Interviewer: The target is CusF, a protein of the Cu(I)/Ag(I) efflux system from Pseudomonadaceae, and the site spans several of its strands and neighboring loops. The binder is an antibody Fv, numbered sequentially along each chain.

Target sequence: MNLAHFALATVLLLPTAQAAETATTPAVNQQPTVQTASVTGTVQKLMPEKNRIVIAHGPVPALGWPAMTMGFKATPAQIASLAPGDRIAFEFRSTGMRSTILRIEKR

Starting design: VH: QVQLVQSGAEVKKPGSSVKVSCKASGYTFTSYYMHWVRQAPGQGLEWIGVIDPKDDDEAYNQKFKGRATITADKSTSTAYMELSSLRSEDTAVYYCARGPKYYSNNPNDIAVWGQGTLVTVSS VL: QIQLTQSPSSLSASVGDRVTITCSASSSISYVYWYQQKPGKAPKAWIYKTSNLASGVPSRFSGSGSGTDYTLTISSLQPEDFATYYCQQLGEPYSTFGGGTKVEIK

Folding the sequences together gives this model.
């Protein structure tokens, strides 16, 4: 019935086994998780040439973050609307050090 | 063979700035984070911040609130930490330390420390 | 903010003693890293990801723990183990250190 085709799947035993040894799973289980969070902070520095805003932000309990100063990716429009010293509330998506602003408001 | 070599000791006056360098060798500079940590005399270790040398992403301990700036120069495999508006309590040994970007089971990805740079702030 | 509290802050013990150092986190963390520091020297990586010994670390050292409570144990203290030991939480992107435990040999 259906499974003469499955016997041909034993082609999967081709010597690719030796080549697959180089594809053994390196630390895949340790990739950063993707999470979304909201926080308030103060703009420290604008880096339009790098599409980044450096923000001194309050704690982010959902991520276990203390208050920190770090860079966030941002669009040119978001950057153009801000100045150093501005107090903001923002939502961001994070994979650890790489965090991207999704929405941002001046307070 | 992995080695982090830091710049020499500095004596600074309050209100000035210091910039410490950390030259990396023996590994791919852009594949690891570079942390900066300090230790005041007789005290414990205090994390200052971190940079990803590949794209200059950075994060800082809030205690240093705008006084610390960490940078990296890929062309020379050198990381820098600048601390401004120095005070006497900033007197410490400053260390660079290479760390992994991901939690890894590879023992070669464990932290490697520079030799330390004494910065003395005195009037 | 995650704070790491090490206990004890210092201890004196004899060669051959079993020594246990604790590191307690203010909230749950995934891993602890341990460093050995001798006077005048930079810290050395000692134990990574809670229980893995760094290269060259003697097997009398071990690490364990989960959640908020972690330990470094020396099964039979040797004279060369005189040092200060620090625990570290290495989060993303930040890091914190415990206050250190100084081990003195009687």

How do they meet?

Designer: The structures are models, and every effect on binding is computed rather than measured. Acidic heavy-chain CDR-H2 residues pair with target Lys50, Arg52 and Arg98, while heavy-chain Glu58 and Tyr60 make backbone hydrogen bonds to target Gly71 and Thr69. Light-chain CDR-L3 rests against target Trp65, Pro66 and a group of methionines.

Interviewer: What does heavy-chain Y102R do?

Designer: Tyr102, in CDR-H3, has no stable target contact. The mutant is expected to be a much stronger binder and becomes the current lead. The arginine finds no lasting partner either. Heavy-chain Asp55 now leans on target Arg98, but the contacts don't explain so large a gain.

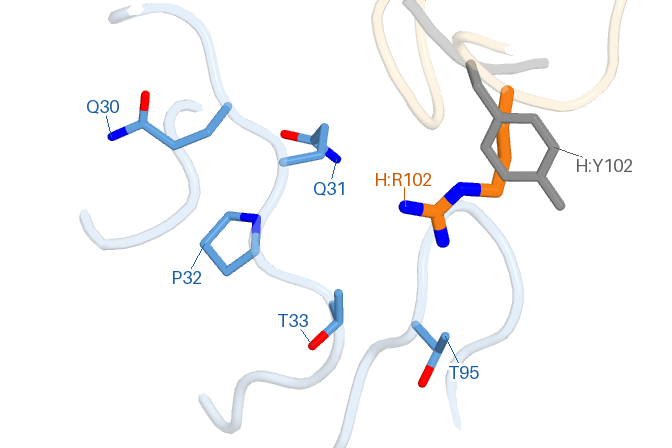
Heavy-chain Y102R, with the old side chain gray, the new one orange, and target Gln30, Gln31, Pro32, Thr33 and Thr95 blue. These views use one predicted model apiece and draw its polar contacts as dashes; the text follows the consensus of the predictions, so the two can differ.

Interviewer: And light-chain S28N?

Designer: Ser28, in CDR-L1, doesn't consistently touch the target. Predicted affinity is about the same, so serine stays. The pose moves, but asparagine is equally unengaged.

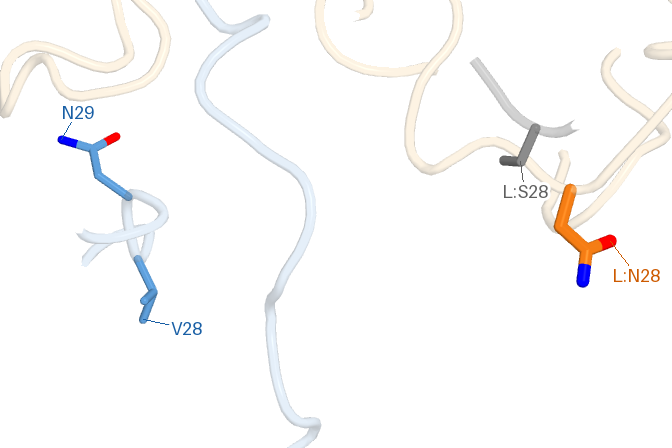
Light-chain S28N with target Val28 and Asn29.

Interviewer: What about heavy-chain A59L/Y103F?

Designer: Ala59, in CDR-H2, grazes target Thr69, Met70 and Met97, and Tyr103, in CDR-H3, brushes target Asn29. The pair is predicted to weaken binding greatly. No reliable pose emerges. Leucine may crowd a space that suits alanine, but this mutant can't separate the substitutions.

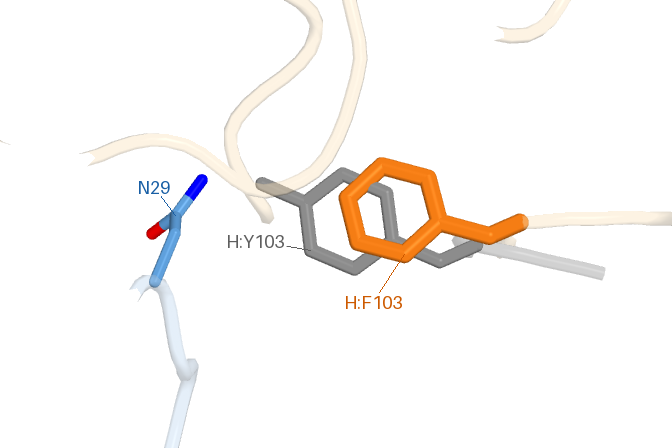
Heavy-chain Y103F laid onto the earlier design's pose, with target Asn29.

Interviewer: How does light-chain S30E/Y94P fare?

Designer: Ser30, in CDR-L1, has no regular partner. Tyr94, in CDR-L3, hydrogen-bonds to the backbone of target Gly64 and lies against target Pro66. The combination is computed to be highly unfavorable, and its placement is uncertain. Proline removes the aromatic ring and hydroxyl and restricts the backbone, any of which could matter.

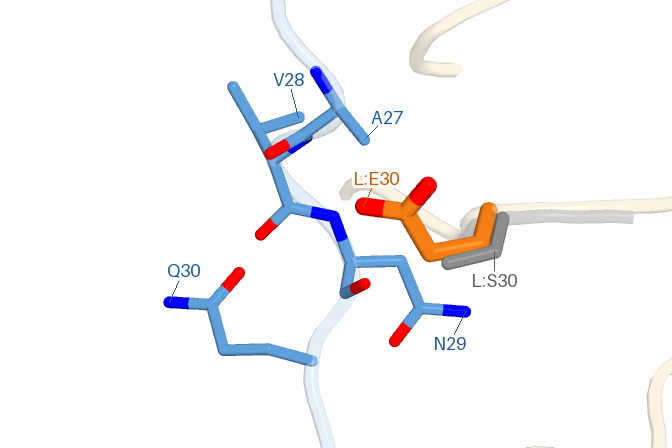
Light-chain S30E laid onto the earlier design's pose, with target Ala27 through Gln30.

Interviewer: What happens with light-chain S28R?

Designer: That serine has no steady contact to lose. Predicted affinity hardly changes, and the current lead stays. Arginine gains no partner. Heavy-chain Asp55 and Asp57 lose their packing and salt bridge, respectively, with target Arg98, suggesting those contacts are dispensable here.

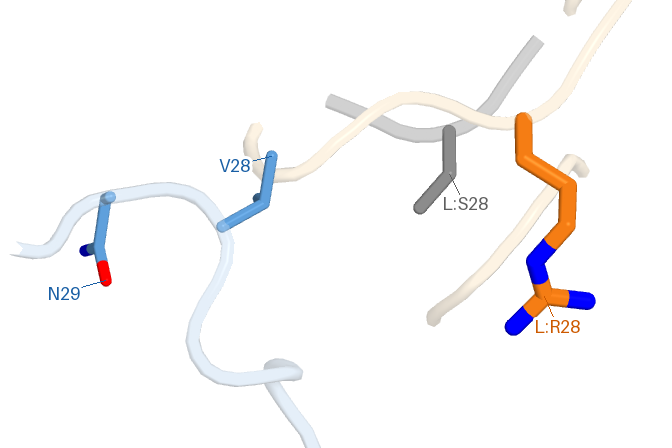
Light-chain S28R with target Val28 and Asn29.

Interviewer: And heavy-chain Y33P?

Designer: Tyr33, in CDR-H1, rests on target Met97. This mutant is expected to be a far weaker binder. It can't be placed with confidence. Aromatic rings pair well with methionine sulfur, so proline probably sacrifices useful packing and may also distort the loop.

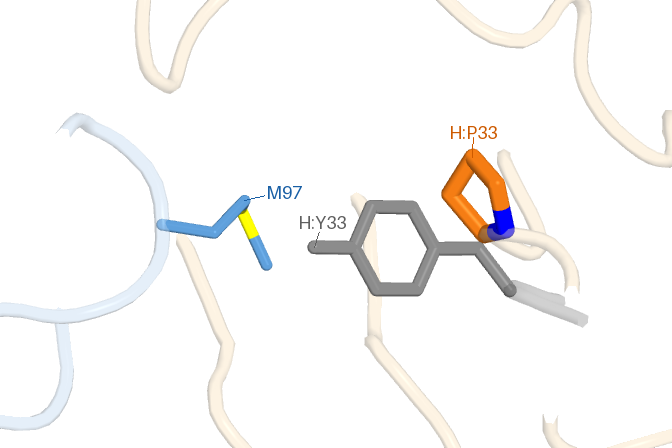
Heavy-chain Y33P with target Met97.

Interviewer: What does light-chain S30E do alone?

Designer: Ser30 holds no persistent contact. The substitution is computed to be roughly neutral and isn't kept. Glutamate remains unpaired as the pose shifts. That points to Y94P as the likely problem in the earlier pair.

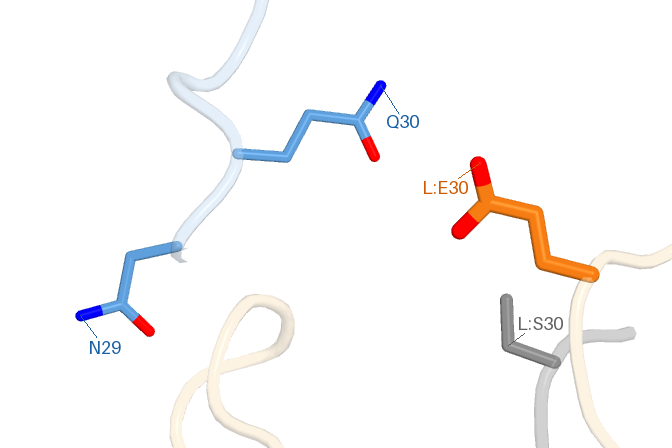
Light-chain S30E with target Asn29 and Gln30.

Interviewer: What about light-chain P93F?

Designer: Pro93, in CDR-L3, sits against target Trp65, Met68, Met70 and Met97. The substitution is predicted to boost binding greatly, and this mutant becomes the current lead. Phenylalanine keeps those partners and reaches target Gly96. Its broad ring probably fills this patch of tryptophan and flexible methionines more fully. The pose also adjusts, adding hydrogen bonds from heavy-chain Asp55, Gln62 and Gly66 to target Arg52, His57 and Gln44, respectively.

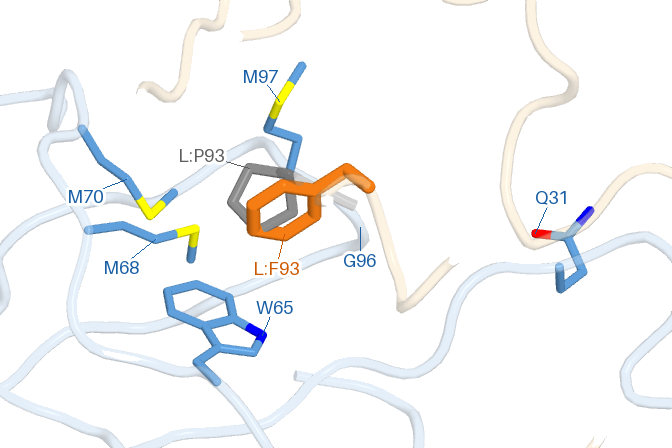
Light-chain P93F with target Trp65, Met68, Met70, Gly96 and Met97.

Interviewer: How about heavy-chain D57E with light-chain F93P?

Designer: Asp57, in CDR-H2, forms salt bridges with target Arg52 and Arg98 and nestles against target Met97 and Arg98. Phe93 covers the methionine patch. Predicted affinity is much lower. In a shifted pose, glutamate keeps only the Arg52 bridge, proline misses target Gly96 and Met97, and the hydrogen bonds that came with phenylalanine disappear. New salt bridges elsewhere apparently can't compensate, though either substitution could contribute to the loss.

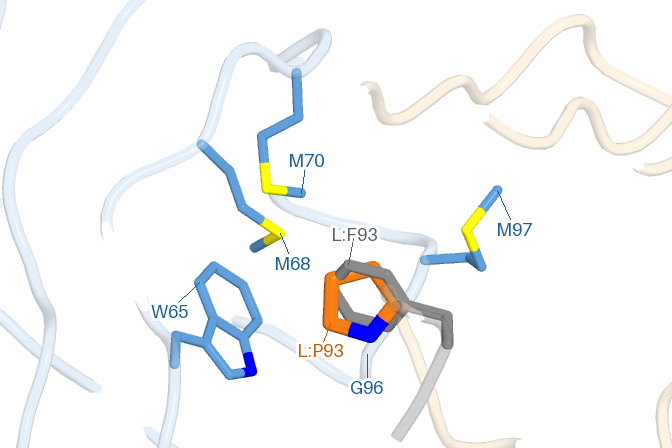
Light-chain F93P with target Trp65, Met68, Met70, Gly96 and Met97.

Interviewer: And light-chain F93L?

Designer: Phe93 touches the target's methionines, Trp65 and Gly96. Leucine is predicted to diminish binding sharply. It keeps all but Gly96, while the pose moves and hydrogen bonds to target Arg52 and Gly64 break, with other polar contacts forming. Hydrophobicity alone seems insufficient: the ring's size and flat shape probably matter.

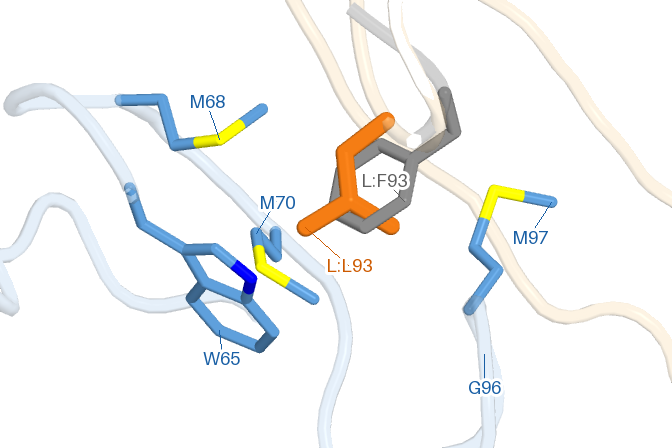
Light-chain F93L with target Trp65, Met68, Met70, Gly96 and Met97.

Interviewer: What comes of light-chain E92S/F93P?

Designer: Glu92 lies against target Gly96, beside Phe93 on the methionine patch. Together the substitutions are computed to be strongly unfavorable. Serine gains a backbone hydrogen bond with target Trp65, but neither new residue packs against Gly96, and heavy-chain Gln62 and Gly66 lose hydrogen bonds as the pose changes. This fits a need for the ring, although serine's own effect is unresolved.

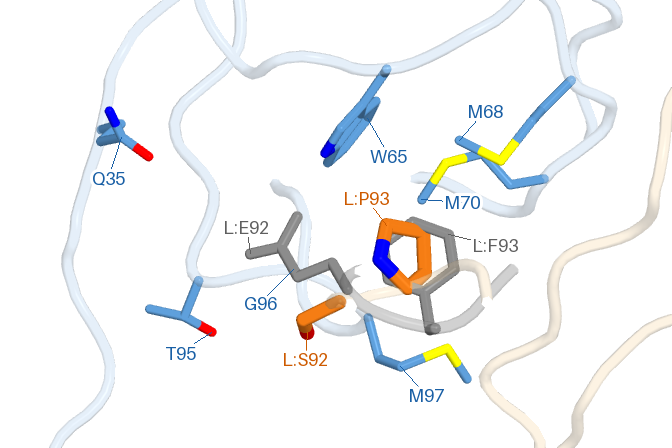
Light-chain E92S/F93P with target Trp65, Met68, Met70, Gly96 and Met97.

Interviewer: What about heavy-chain N105S?

Designer: Asn105, in CDR-H3, only skims target Gln30. Predicted binding is essentially unchanged, so asparagine stays. Serine has no lasting contact, and the altered pose lets heavy-chain Glu58 pair with target Arg52. The Gln30 contact probably contributes little.

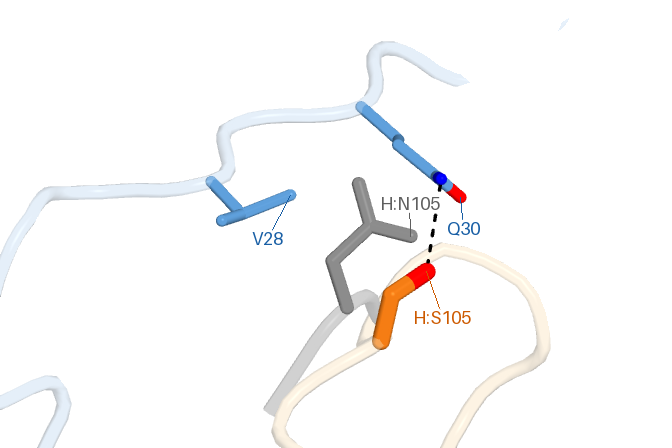
Heavy-chain N105S with target Val28 and Gln30, the old binder laid onto the new pose.

Interviewer: And heavy-chain N105R with light-chain F93P?

Designer: Asn105 brushes target Gln30, while Phe93 spans the methionine patch. The mutant is expected to be a weaker binder. Arginine finds no stable partner, proline loses target Gly96, and the shifted pose drops hydrogen bonds to target Arg52, His57 and Met68. The missing ring is the likely cause. The contacts don't explain why the penalty is milder than in the earlier F93P pairs.

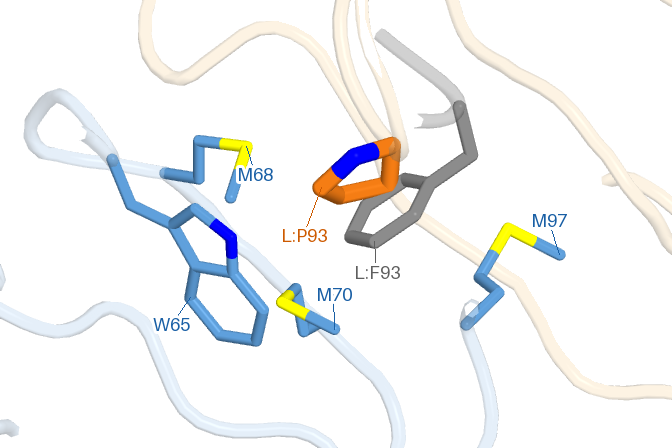
Light-chain F93P with target Trp65, Met68, Met70 and Met97, the old binder laid onto the new pose.

Interviewer: How does heavy-chain D57Q/Y103I do?

Designer: Asp57 bridges target Arg52 and Arg98, and Tyr103 lightly touches target Val28, Asn29 and Gln30. Predicted affinity is lower. Glutamine keeps only its packing against target Met97, and isoleucine just grazes Asn29. The pose moves, losing hydrogen bonds that include the backbone link to target Gly71. Removing a negative charge between arginines plausibly hurts, but isoleucine may share the blame.

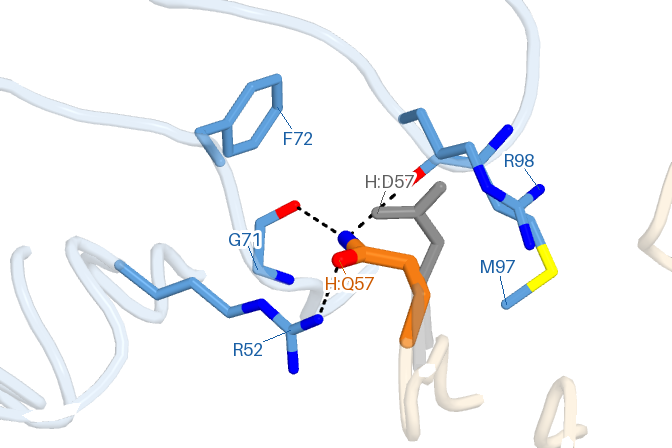
Heavy-chain D57Q with target Arg52, Gly71, Phe72, Met97 and Arg98.

Interviewer: What about heavy-chain D55Y with light-chain F93P?

Designer: Asp55, in CDR-H2, has a backbone hydrogen bond with target Arg52, plus packing and a salt bridge with target Arg98. Phe93 occupies the methionine patch. The pair is predicted to weaken binding severely. Tyrosine retains only the Arg98 packing, proline loses target Gly96, and light-chain Tyr94 lets go of target Gly64 and Met68 in the new pose. The lost charge and the lost ring may both count.

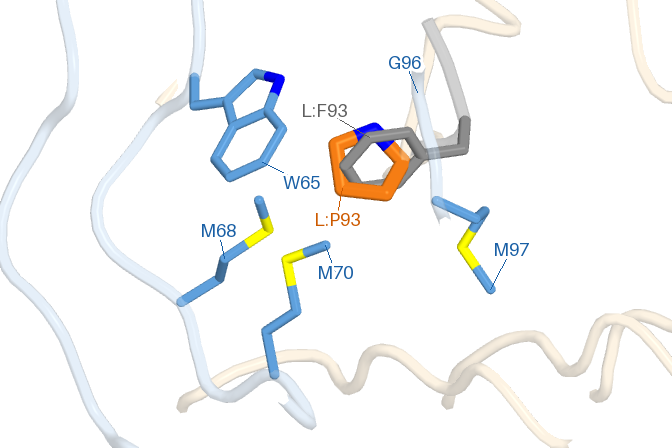
Light-chain F93P with target Trp65, Met68, Met70, Gly96 and Met97.

Interviewer: And heavy-chain S104K with light-chain Y94W?

Designer: Ser104, in CDR-H3, has no consistent contact. Tyr94 hydrogen-bonds to target Gly64 and rests on target Pro66 and Met68. Predicted affinity is higher, and both substitutions enter the current lead. Lysine stays unengaged, while tryptophan trades the hydrogen bond for packing across target Gly64, Trp65, Pro66 and Met68. The larger ring is a plausible reason, but neither substitution appears alone.

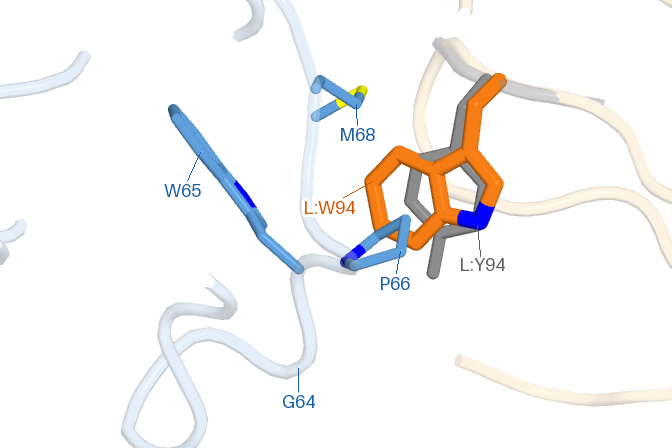
Light-chain Y94W with target Gly64, Trp65, Pro66 and Met68.

Interviewer: What does heavy-chain Y103F do by itself?

Designer: Tyr103 now lies against target Pro32. The mutant is expected to bind about equally well and isn't carried forward. The pose shifts and phenylalanine holds no steady contact, so that packing seems optional. This casts suspicion on A59L in the earlier pair, though the background differs.

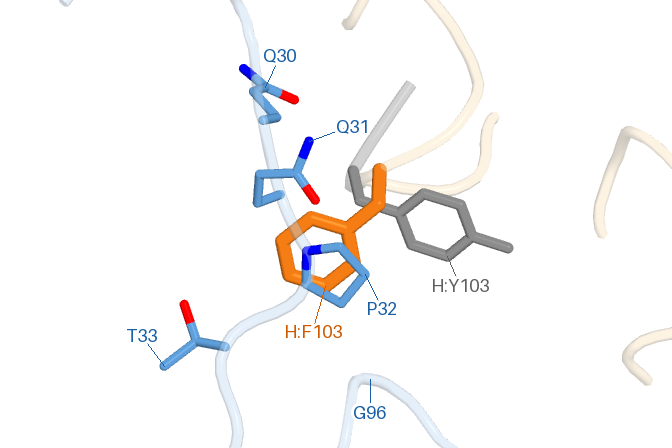
Heavy-chain Y103F with target Gln30 through Thr33 and Gly96, the old binder laid onto the new pose.

Interviewer: And heavy-chain D52K?

Designer: Asp52, in CDR-H2, makes only glancing contact with target Met97. The substitution is computed to be very unfavorable. Lysine touches Met97 just as lightly, but the pose moves and heavy-chain Glu58 loses its backbone bond to target Gly71. A long, positive side chain probably suits poorly an acidic loop that faces arginines.

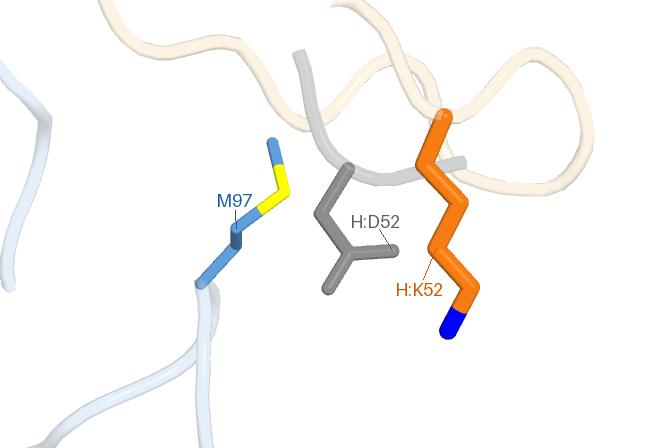
Heavy-chain D52K with target Met97.

Interviewer: Which design comes out best overall?

Designer: The one carrying heavy-chain Y102R/S104K and light-chain P93F/Y94W. It is expected to be a much stronger binder than the start, and its interface is modeled with confidence.

Final design: VH: QVQLVQSGAEVKKPGSSVKVSCKASGYTFTSYYMHWVRQAPGQGLEWIGVIDPKDDDEAYNQKFKGRATITADKSTSTAYMELSSLRSEDTAVYYCARGPKRYKNNPNDIAVWGQGTLVTVSS VL: QIQLTQSPSSLSASVGDRVTITCSASSSISYVYWYQQKPGKAPKAWIYKTSNLASGVPSRFSGSGSGTDYTLTISSLQPEDFATYYCQQLGEFWSTFGGGTKVEIK

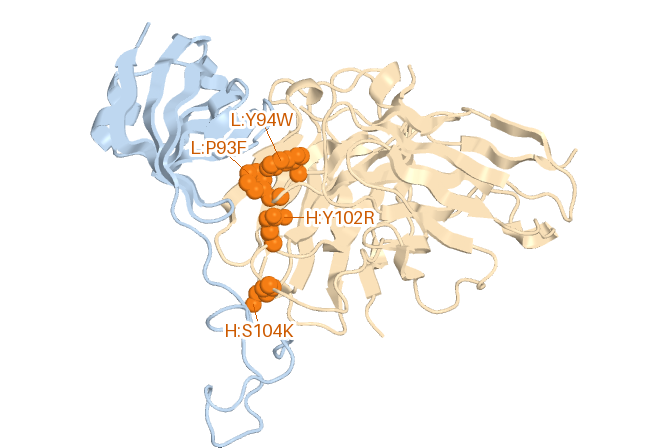
The whole final complex, with the target pale blue, the binder pale orange and side chains that differ from the start as orange spheres.

Interviewer: So what does this target want from a binder?

Designer: The predictions favor aromatic rings on its methionine-rich surface: phenylalanine at light-chain 93 against target Trp65, Met68, Met70, Gly96 and Met97, a large aromatic at light-chain 94 over target Pro66, and heavy-chain Tyr33 on target Met97. They also favor an acidic CDR-H2 facing target Arg52 and Arg98, retaining heavy-chain Asp52 and probably Asp57, along with backbone pairing from heavy-chain Glu58 and Tyr60 to the target's strand. Arginine is preferred over tyrosine at heavy-chain 102, for unclear reasons.

They disfavor leucine or proline at light-chain 93, proline at heavy-chain 33 and probably light-chain 94, lysine at heavy-chain 52, and possibly extra bulk at heavy-chain 59. The single substitutions at light-chain 28 and 30 and heavy-chain 103 and 105 make little predicted difference.